The target was the flagellar secretion chaperone FliS from Bacillota: MAMANPYAKYQEQSVFTATPEELTLMLYDGCIKFINRAAIGIEDKNIEMTNTNIIKAQNIVRELNITLNMDYEVSKGLRPLYDYMHTRLIDANIKKDKEALEEVKGLVTDMRDTWKEAMKLARMNSR

The starting design was a minibinder of 84 residues: DDDDDDDDDDERKKELGKILLEYAKQQVKSIKERKKNGESEEISPEALIYLLLFLRVLARIMEGDDEDEVIELLEEVEDEFNNQ

Co-folded model of the target and the binder:
């Protein structure tokens, strides 16, 4: 079971013992943060700030997509959605399109809120 | 009115949404059939979480009647999750 934990390197580095589910929440929060910074970059016409933060958001979306548990049939639906988000971030960077950033931010925010609520329910049910 | 470059992205989004809506319906139906048949092996809590993530994102992408269909599916899954 330990070899199936893709977050093990972060747990060892931080000394903090976060569960895989908590690390996923941190990825969602980080993605939202970088999208917010990229939007500021577009407003300020700061190309370097925009590019840097969009690339960081793209990397997080890729990490979420790569770490999907493909044993579940429903994961096959999530993969195209993450691919869509990744493509929209690339397009937002090329066009400096704040509306595309807001679209992806809305999607990631919905996913984070859903994940957080589901974690609470799973803890209650698992005892 | 010069939105020609963006039309391909809109068409891809709409086509993606249609495909995923049909997929979502099949996933919810499968879960309900497993419970109805009394199978002892319940769907994994993680898989239910993934399904909730999927439906919530899909609801944000879809509009009008299709969004209403996704919201109905979402409510069905939330009921299954709370009763587990």
């Amino acid at each position: 079971m330990a070899m199936a934990n893709p977050y093990a390197k972060y747990q060892e580095q931080s000394v903090f013992t976060a569960t895989p589910e908590e690390l996923t929440l941190m990825l969602y929060d980080g993605c939202i943060k970088f999208i917010n910074r990229a939007a500021i970059g577009i407003e300020d016409k700061n190309i370097e700030m925009t590019n840097t933060n969009i690339i960081k958001a793209q990397n997080i979306v890729r990490e979420l997509n790569i770490t999907l548990n493909m044993d579940y049939e429903v994961s096959k639906g999530l993969r195209p959605l993450y691919d869509y988000m990744h493509t929209r971030l690339i397009d937002a960077n090329i066009k400096k399109d704040k509306e595309a950033l807001e679209e992806v931010k809305g999607l990631v925010t919905d996913m984070r809120d859903t994940w957080k609520e589901a974690m609470k329910l799973a803890r209650m049910n698992s005892r | 009115d010069d939105d020609d470059d963006d039309d391909d992205d809109d068409e891809r989004k709409k086509e993606l949404g249609k495909i995923l809506l049909e997929y979502a319906k099949q996933q919810v139906k499968s879960i309900k059939e497993r419970k109805k048949n009394g199978e002892s092996e319940e769907i994994s809590p993680e898989a239910l979480i993934y399904l909730l993530l999927f439906l919530r994102v899909l609801a944000r992408i879809m509009e009008g009647d299709d969004e209403d269909e996704v919201i109905e599916l979402l409510e069905e899954v939330e009921d299954e999750f709370n009763n587990q």

The site was a largely helical face of FliS. The binder's second helix lay along a hydrophobic stretch formed by the target's V74, L78, L81, M111 and W115, with the target's loop residue Y72 at one end. The binder's first helix ran alongside, from the target's E73 past Y84 toward the charged D91 and E103. Every structure here was computed, and every verdict on binding came from a prediction rather than a measurement. Each change was made in the binder and compared with the running best, initially the starting design.

We begin with L20F/Y23D/E46P/L52I, whose predicted effect on affinity was detrimental. The binder's L20 had rested on the target's L81, its Y23 had hydrogen-bonded to the target's E73 backbone, and its E46 to the target's Y72. The variant could not be placed reliably. An aspartate near a glutamate and a proline in a helix were both plausible culprits, but neither was tested alone.

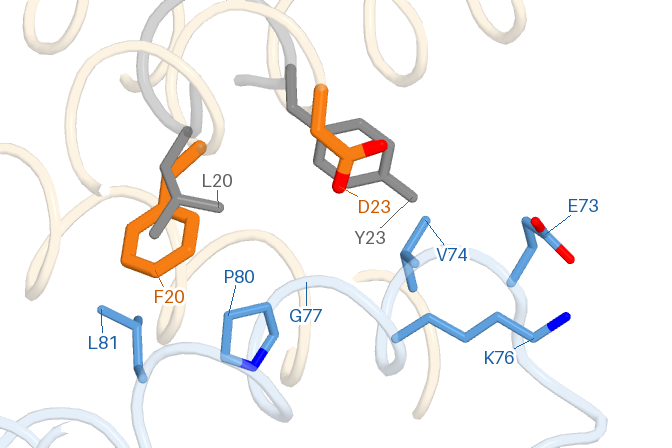
Y23D and L20F near the target's E73, V74, G77 and L81, with old side chains gray, new ones orange and target residues blue. Each close-up shows one of several predicted models, with close polar atoms joined by dashes; the text counts only contacts that most of the models share.

In silico, the affinity of D9E/L16I/L53S/Q84K declined relative to the running best. Again, no dependable binding arrangement emerged. The binder's L53 had sat against the target's M111, T114 and W115, and a small polar serine probably suited that greasy patch poorly, though the other changes may have contributed.

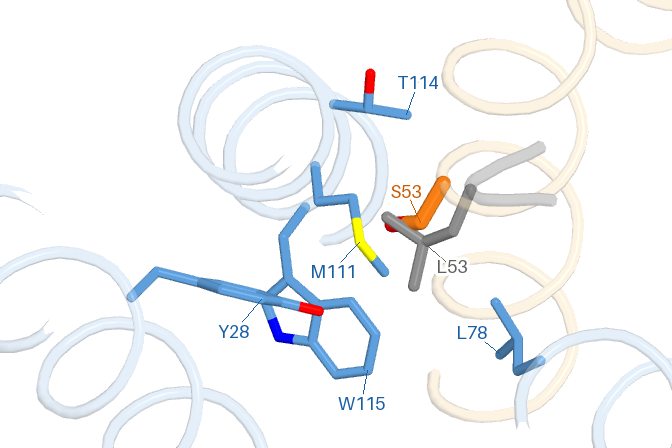
L53S beside the target's M111, T114 and W115.

Y50T appeared, in the model, to compromise binding. The binder's tyrosine had touched the target's L68, N69, Y72, V74, L78 and W115, and hydrogen-bonded to the N69 backbone. With threonine, the placement became uncertain, presumably because so short a side chain could not span that pocket.

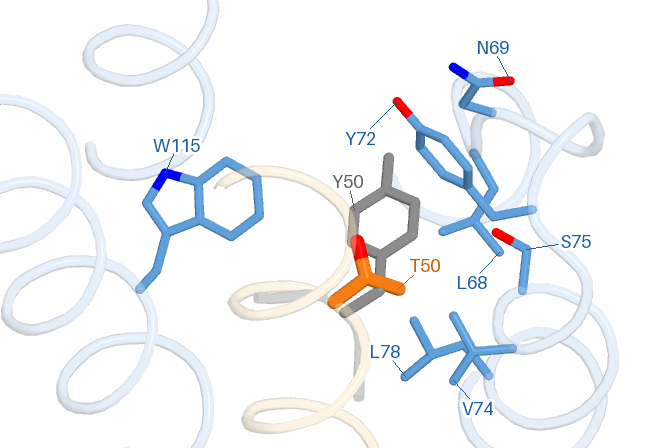
Y50T, laid onto the earlier design's pose, among the target's L68, N69, Y72, V74, L78 and W115.

For L53V/V57A, the computed effect on affinity was strongly beneficial, and this became the running best. The binder's valine 53 kept the leucine's partners, the target's M111, T114 and W115, while alanine 57 kept the target's M111 and gave up L81. Meanwhile, the binder's R56 reached the target's D110, and its I61 reached the target's L107. Two smaller side chains may have let the helix settle closer, though their shares could not be separated.

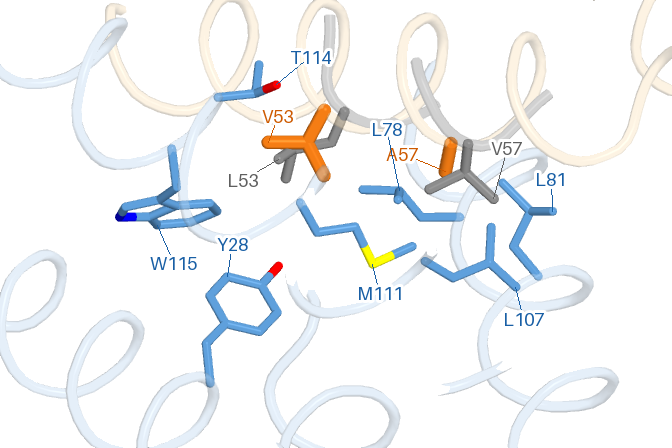
L53V and V57A facing the target's L81, M111, T114 and W115.

The modelled affinity of D4N/Y50I/L52N/A57M fell far below the running best. The binder's isoleucine 50 stayed in the pocket but lost the target's L68 and N69, including the hydrogen bond. Its methionine 57 touched more of the target than alanine had, adding L81 and L107, yet its R56 lost contact with the target's D110. Renewed bulk at 57 may have undone the closer fit.

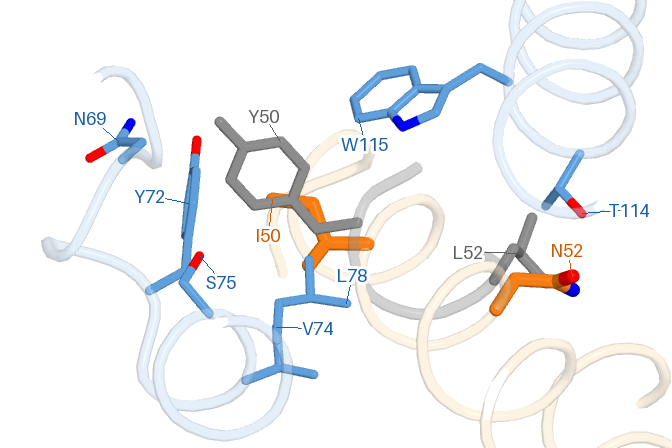
Y50I and L52N with the target's N69, Y72, L78, T114 and W115.

K13Y was predicted to compromise binding severely. The binder's lysine had lain against the target's Y84 and formed a salt bridge with E103, and the variant had no trustworthy placement. Tyrosine could offer a nonpolar surface but no positive charge, so the salt bridge probably mattered.

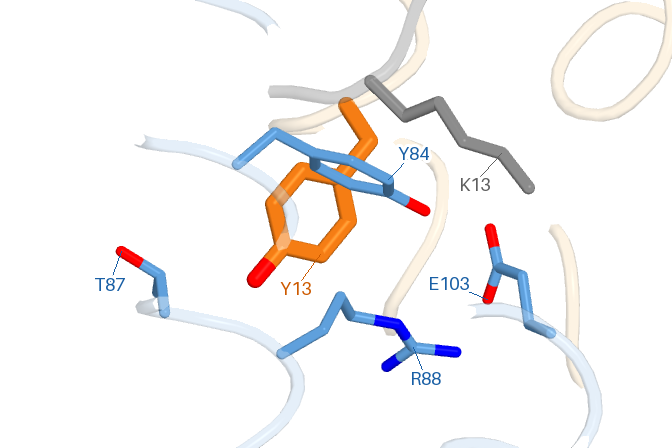
K13Y near the target's Y84, R88 and E103.

The expected effect of Q27L on affinity was beneficial, and it was carried forward. The binder's glutamine had touched only the target's E73, whereas leucine also reached V74, plausibly extending the hydrophobic contact. Farther away, the binder's D9 gained a salt bridge with the target's K95.

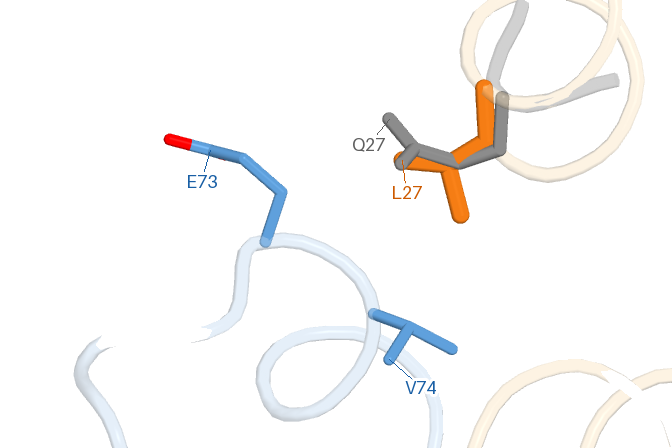
Q27L beside the target's E73 and V74.

In silico, F81L/N82K was on par with the running best in affinity, and it was not kept. Neither of these positions in the binder's third helix had held a steady contact in that design. The new leucine met the target's A118 and L121, with a backbone hydrogen bond to N125, and the lysine met the target's L121. Extra contacts at this edge brought no evident benefit.

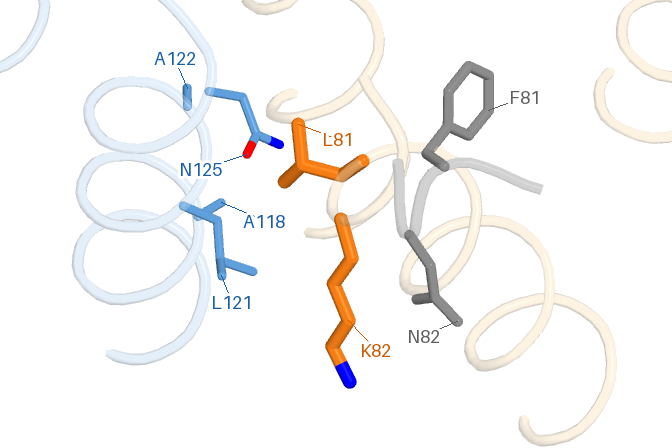
F81L and N82K near the target's A118, L121 and N125.

Y50M/L52Y appeared neutral for predicted binding, leaving the running best in place. The binder's methionine 50 lost the target's L68 and N69, but retained Y72, V74, S75, L78 and W115. Tyrosine 52 touched the target's A118, as leucine had. Since isoleucine 50 had lost the same hydrogen bond in a much poorer variant, that bond was perhaps dispensable. A long, flexible side chain may have filled the pocket better than a short, branched one, though the accompanying changes clouded the comparison.

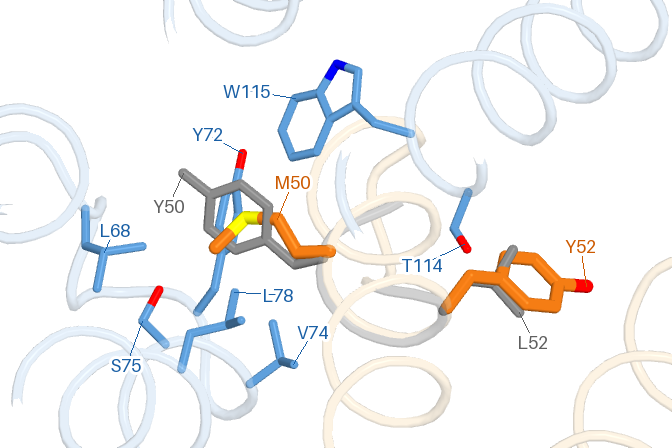
Y50M and L52Y with the target's Y72, V74, S75, L78 and W115.

The computed effect of F54L/R56D on affinity was heavily detrimental. At binder position 54, leucine held the target's G77 and L78 but no longer reached V74 or L81. At 56, aspartate hydrogen-bonded to the target's T114 but brought a negative charge close to D110. Lost hydrophobic coverage and charge repulsion were both likely costs.

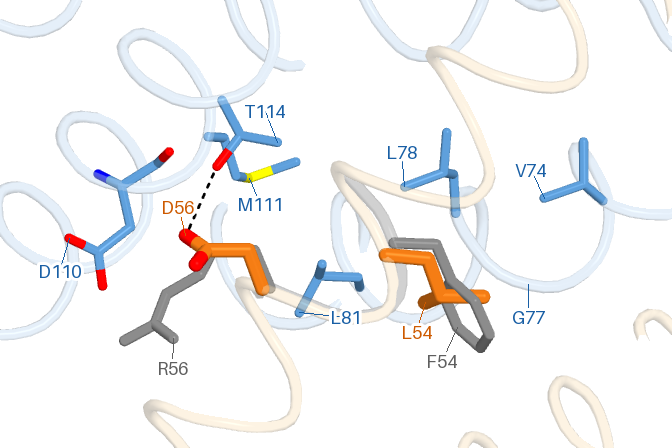
F54L and R56D against the target's V74, L78, L81, D110 and T114.

With D9R/A47E/I61F/F81L, modelled affinity improved, and all four changes entered the running best. The binder's D9 had paired with the target's R88 and K95 while sitting near the negative D91. Arginine reversed this, bridging to the target's D91 and lying against R88 despite the positive neighbors. The binder's phenylalanine 61 added the target's L81 and Y84 to isoleucine's contact with L107. Binder position 47 still touched the target's Y72, and binder position 81 still had no steady partner. Broader coverage at 61 was an attractive explanation, but no variant isolated it.

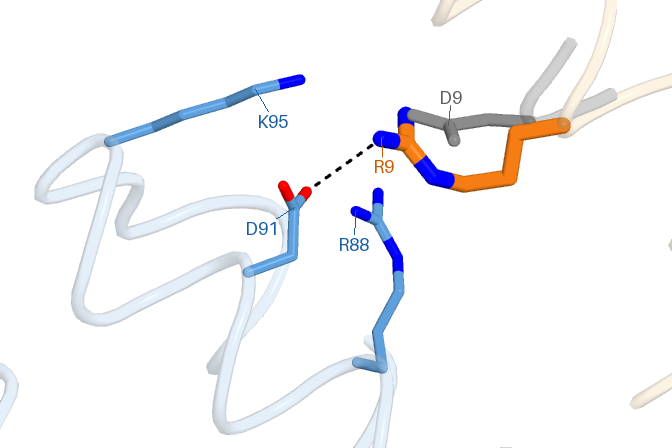
D9R among the target's R88, D91 and K95.

L81N appeared to leave predicted binding unchanged and was set aside. The binder's leucine had lacked a steady contact, and asparagine only grazed the target's L121 and N125. This position seemed to have little stake in the interface.

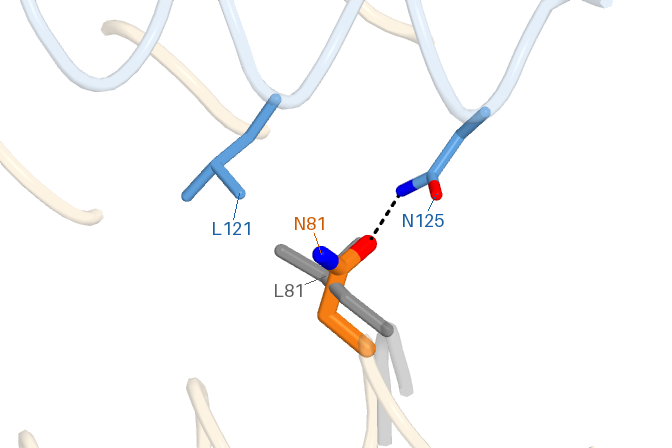
L81N near the target's L121 and N125.

For P45V/E47K/L58M/F61Y, the expected effect on affinity was sharply detrimental. The binder's tyrosine 61 kept the target's L81 and Y84 but lost L107, perhaps because its hydroxyl sat poorly in a nonpolar spot. Methionine 58 made fuller contact with the target's L81, while binder positions 45 and 47 kept their partners. The binder's I49 also lost the target's M119. These modest shifts did not fully explain so large a drop.

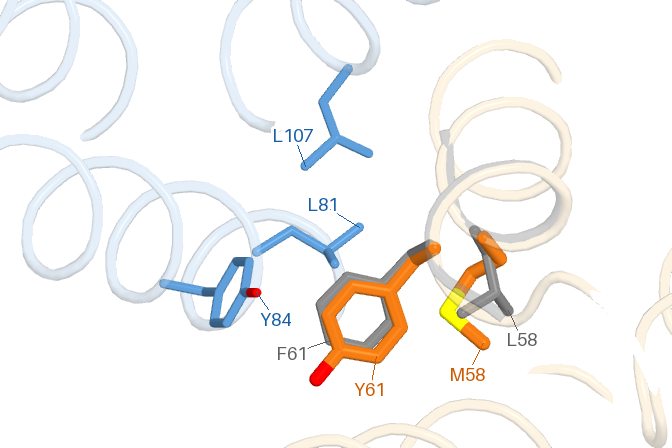
F61Y and L58M beside the target's L81, Y84 and L107.

In silico, the affinity of S44N matched the running best, which stayed as it was. In this binder loop, serine and asparagine both hydrogen-bonded to the target's Y72, and asparagine also leaned on it. Either small polar side chain seemed adequate.

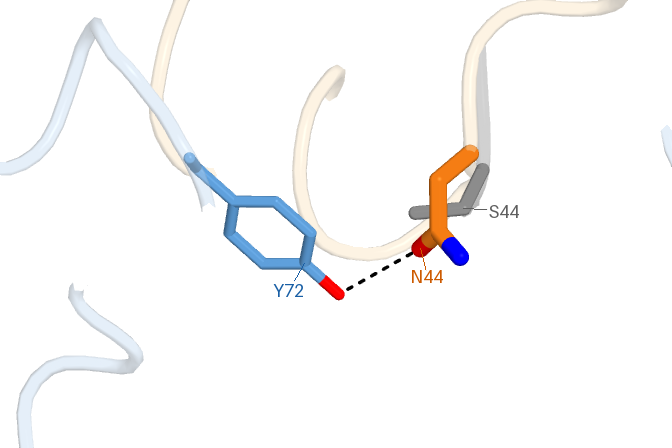
S44N next to the target's Y72.

E46D appeared neutral for modelled binding and was not adopted. The binder's shorter aspartate still touched the target's Y72, but lost glutamate's hydrogen bond to it and lay near the target's negative E21. That bond apparently contributed little.

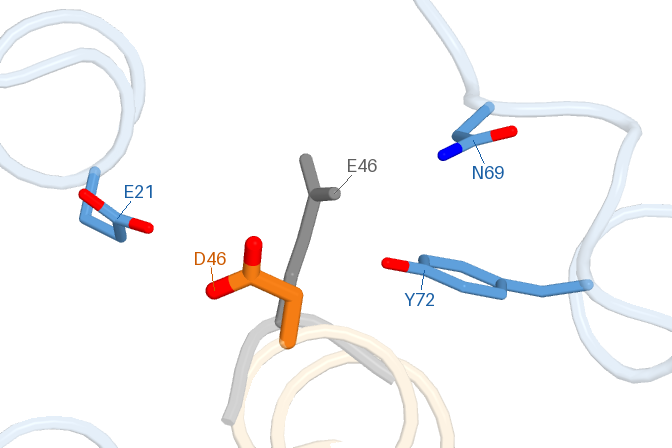
E46D with the target's E21, N69 and Y72.

From Q26K, no effect on affinity was expected, and the running best stood. Neither side chain made steady contact with the target, although this was right beside the binder's L27. Neighbors in a helix point about a hundred degrees apart, so they can play very different roles.

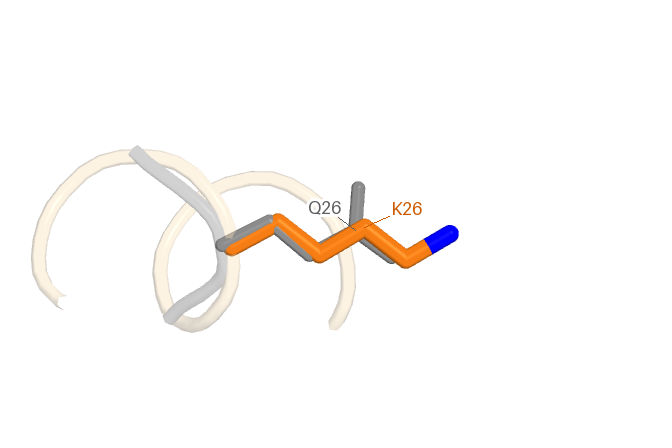
Q26K, with no target residue close enough to be drawn.

The computed affinity of R9L/K13I/I49A/F61N dropped far below the running best. The binder's positions 9 and 13 lost their salt bridges to the target's D91 and E103. Its alanine 49 kept the target's W115 but lost A118 and M119, and its asparagine 61 merely brushed the target's L107. Charge pairing and hydrophobic coverage went together, so no single change could be blamed.

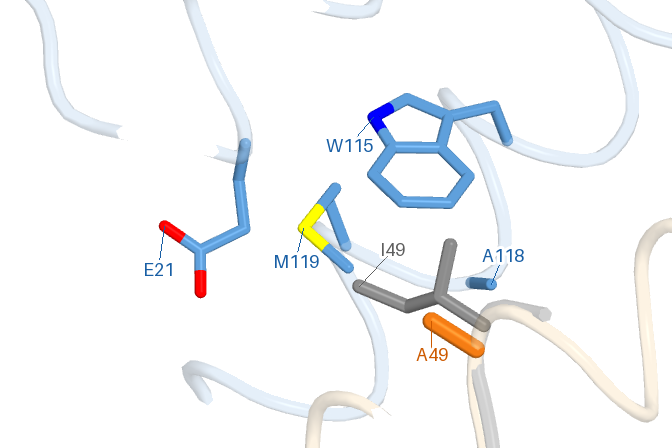
I49A facing the target's W115, A118 and M119.

N82K, made alone, appeared neutral for predicted binding and was not kept. Neither asparagine nor lysine held a steady target contact, again suggesting that this end of the binder mattered little.

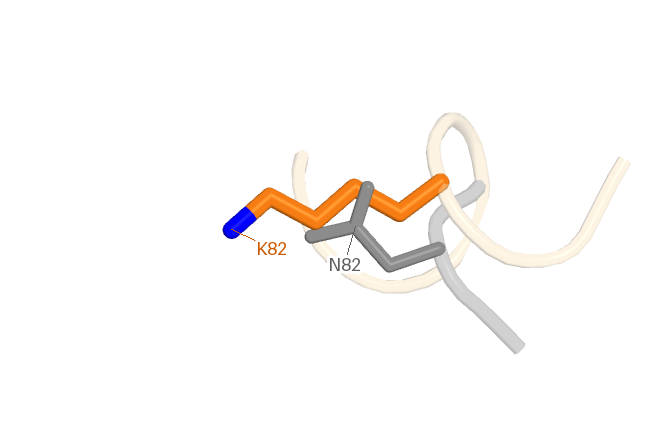
N82K, with no target residue near enough to be shown.

The best design overall therefore carried D9R/Q27L/A47E/L53V/V57A/I61F/F81L. Its interface was modelled with confidence, and it was predicted to bind far better than the start.

Its sequence was: DDDDDDDDRDERKKELGKILLEYAKQLVKSIKERKKNGESEEISPEELIYLLVFLRALARFMEGDDEDEVIELLEEVEDELNNQ

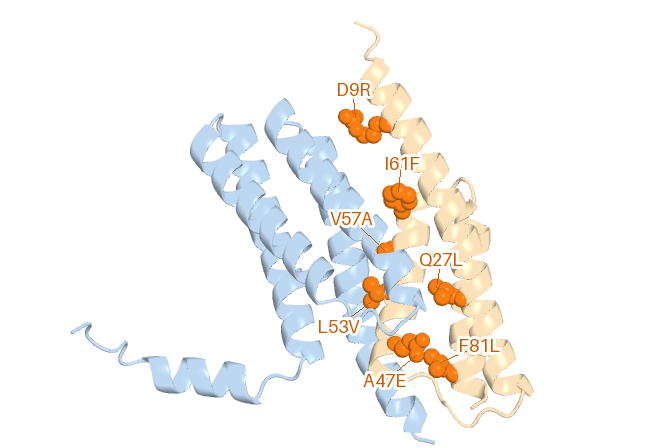
The whole final complex, with the target pale blue, the binder pale orange and side chains that differ from the start as orange spheres.

So what did this target want? The predictions favored a hydrophobic second helix with carefully sized side chains. Binder position 50 suited tyrosine, or possibly methionine, in the pocket between the target's Y72 and W115. Small nonpolar residues worked together at 53 and 57, over the target's M111. The best design flanked them with isoleucine at 49 and phenylalanines at 54 and 61, though these were only ever changed alongside other positions.

Around that core, the predictions favored leucine at binder position 27 against the target's V74, and lysine at 13 opposite the target's E103. The binder's L20 and Y23 covered the target's G77, its R9 paired with the target's D91, and its R56 and R60 paired with the target's D110. Binder positions 26, 44, 46, 81 and 82 tolerated the modest changes tried.

The predictions argued most directly against threonine at binder position 50 and losing the lysine at 13. With less certainty, they also argued against serine at 53, a smaller residue at 49 or 54, an acid at 23 or 56, bulk at 57 and a polar group at 61.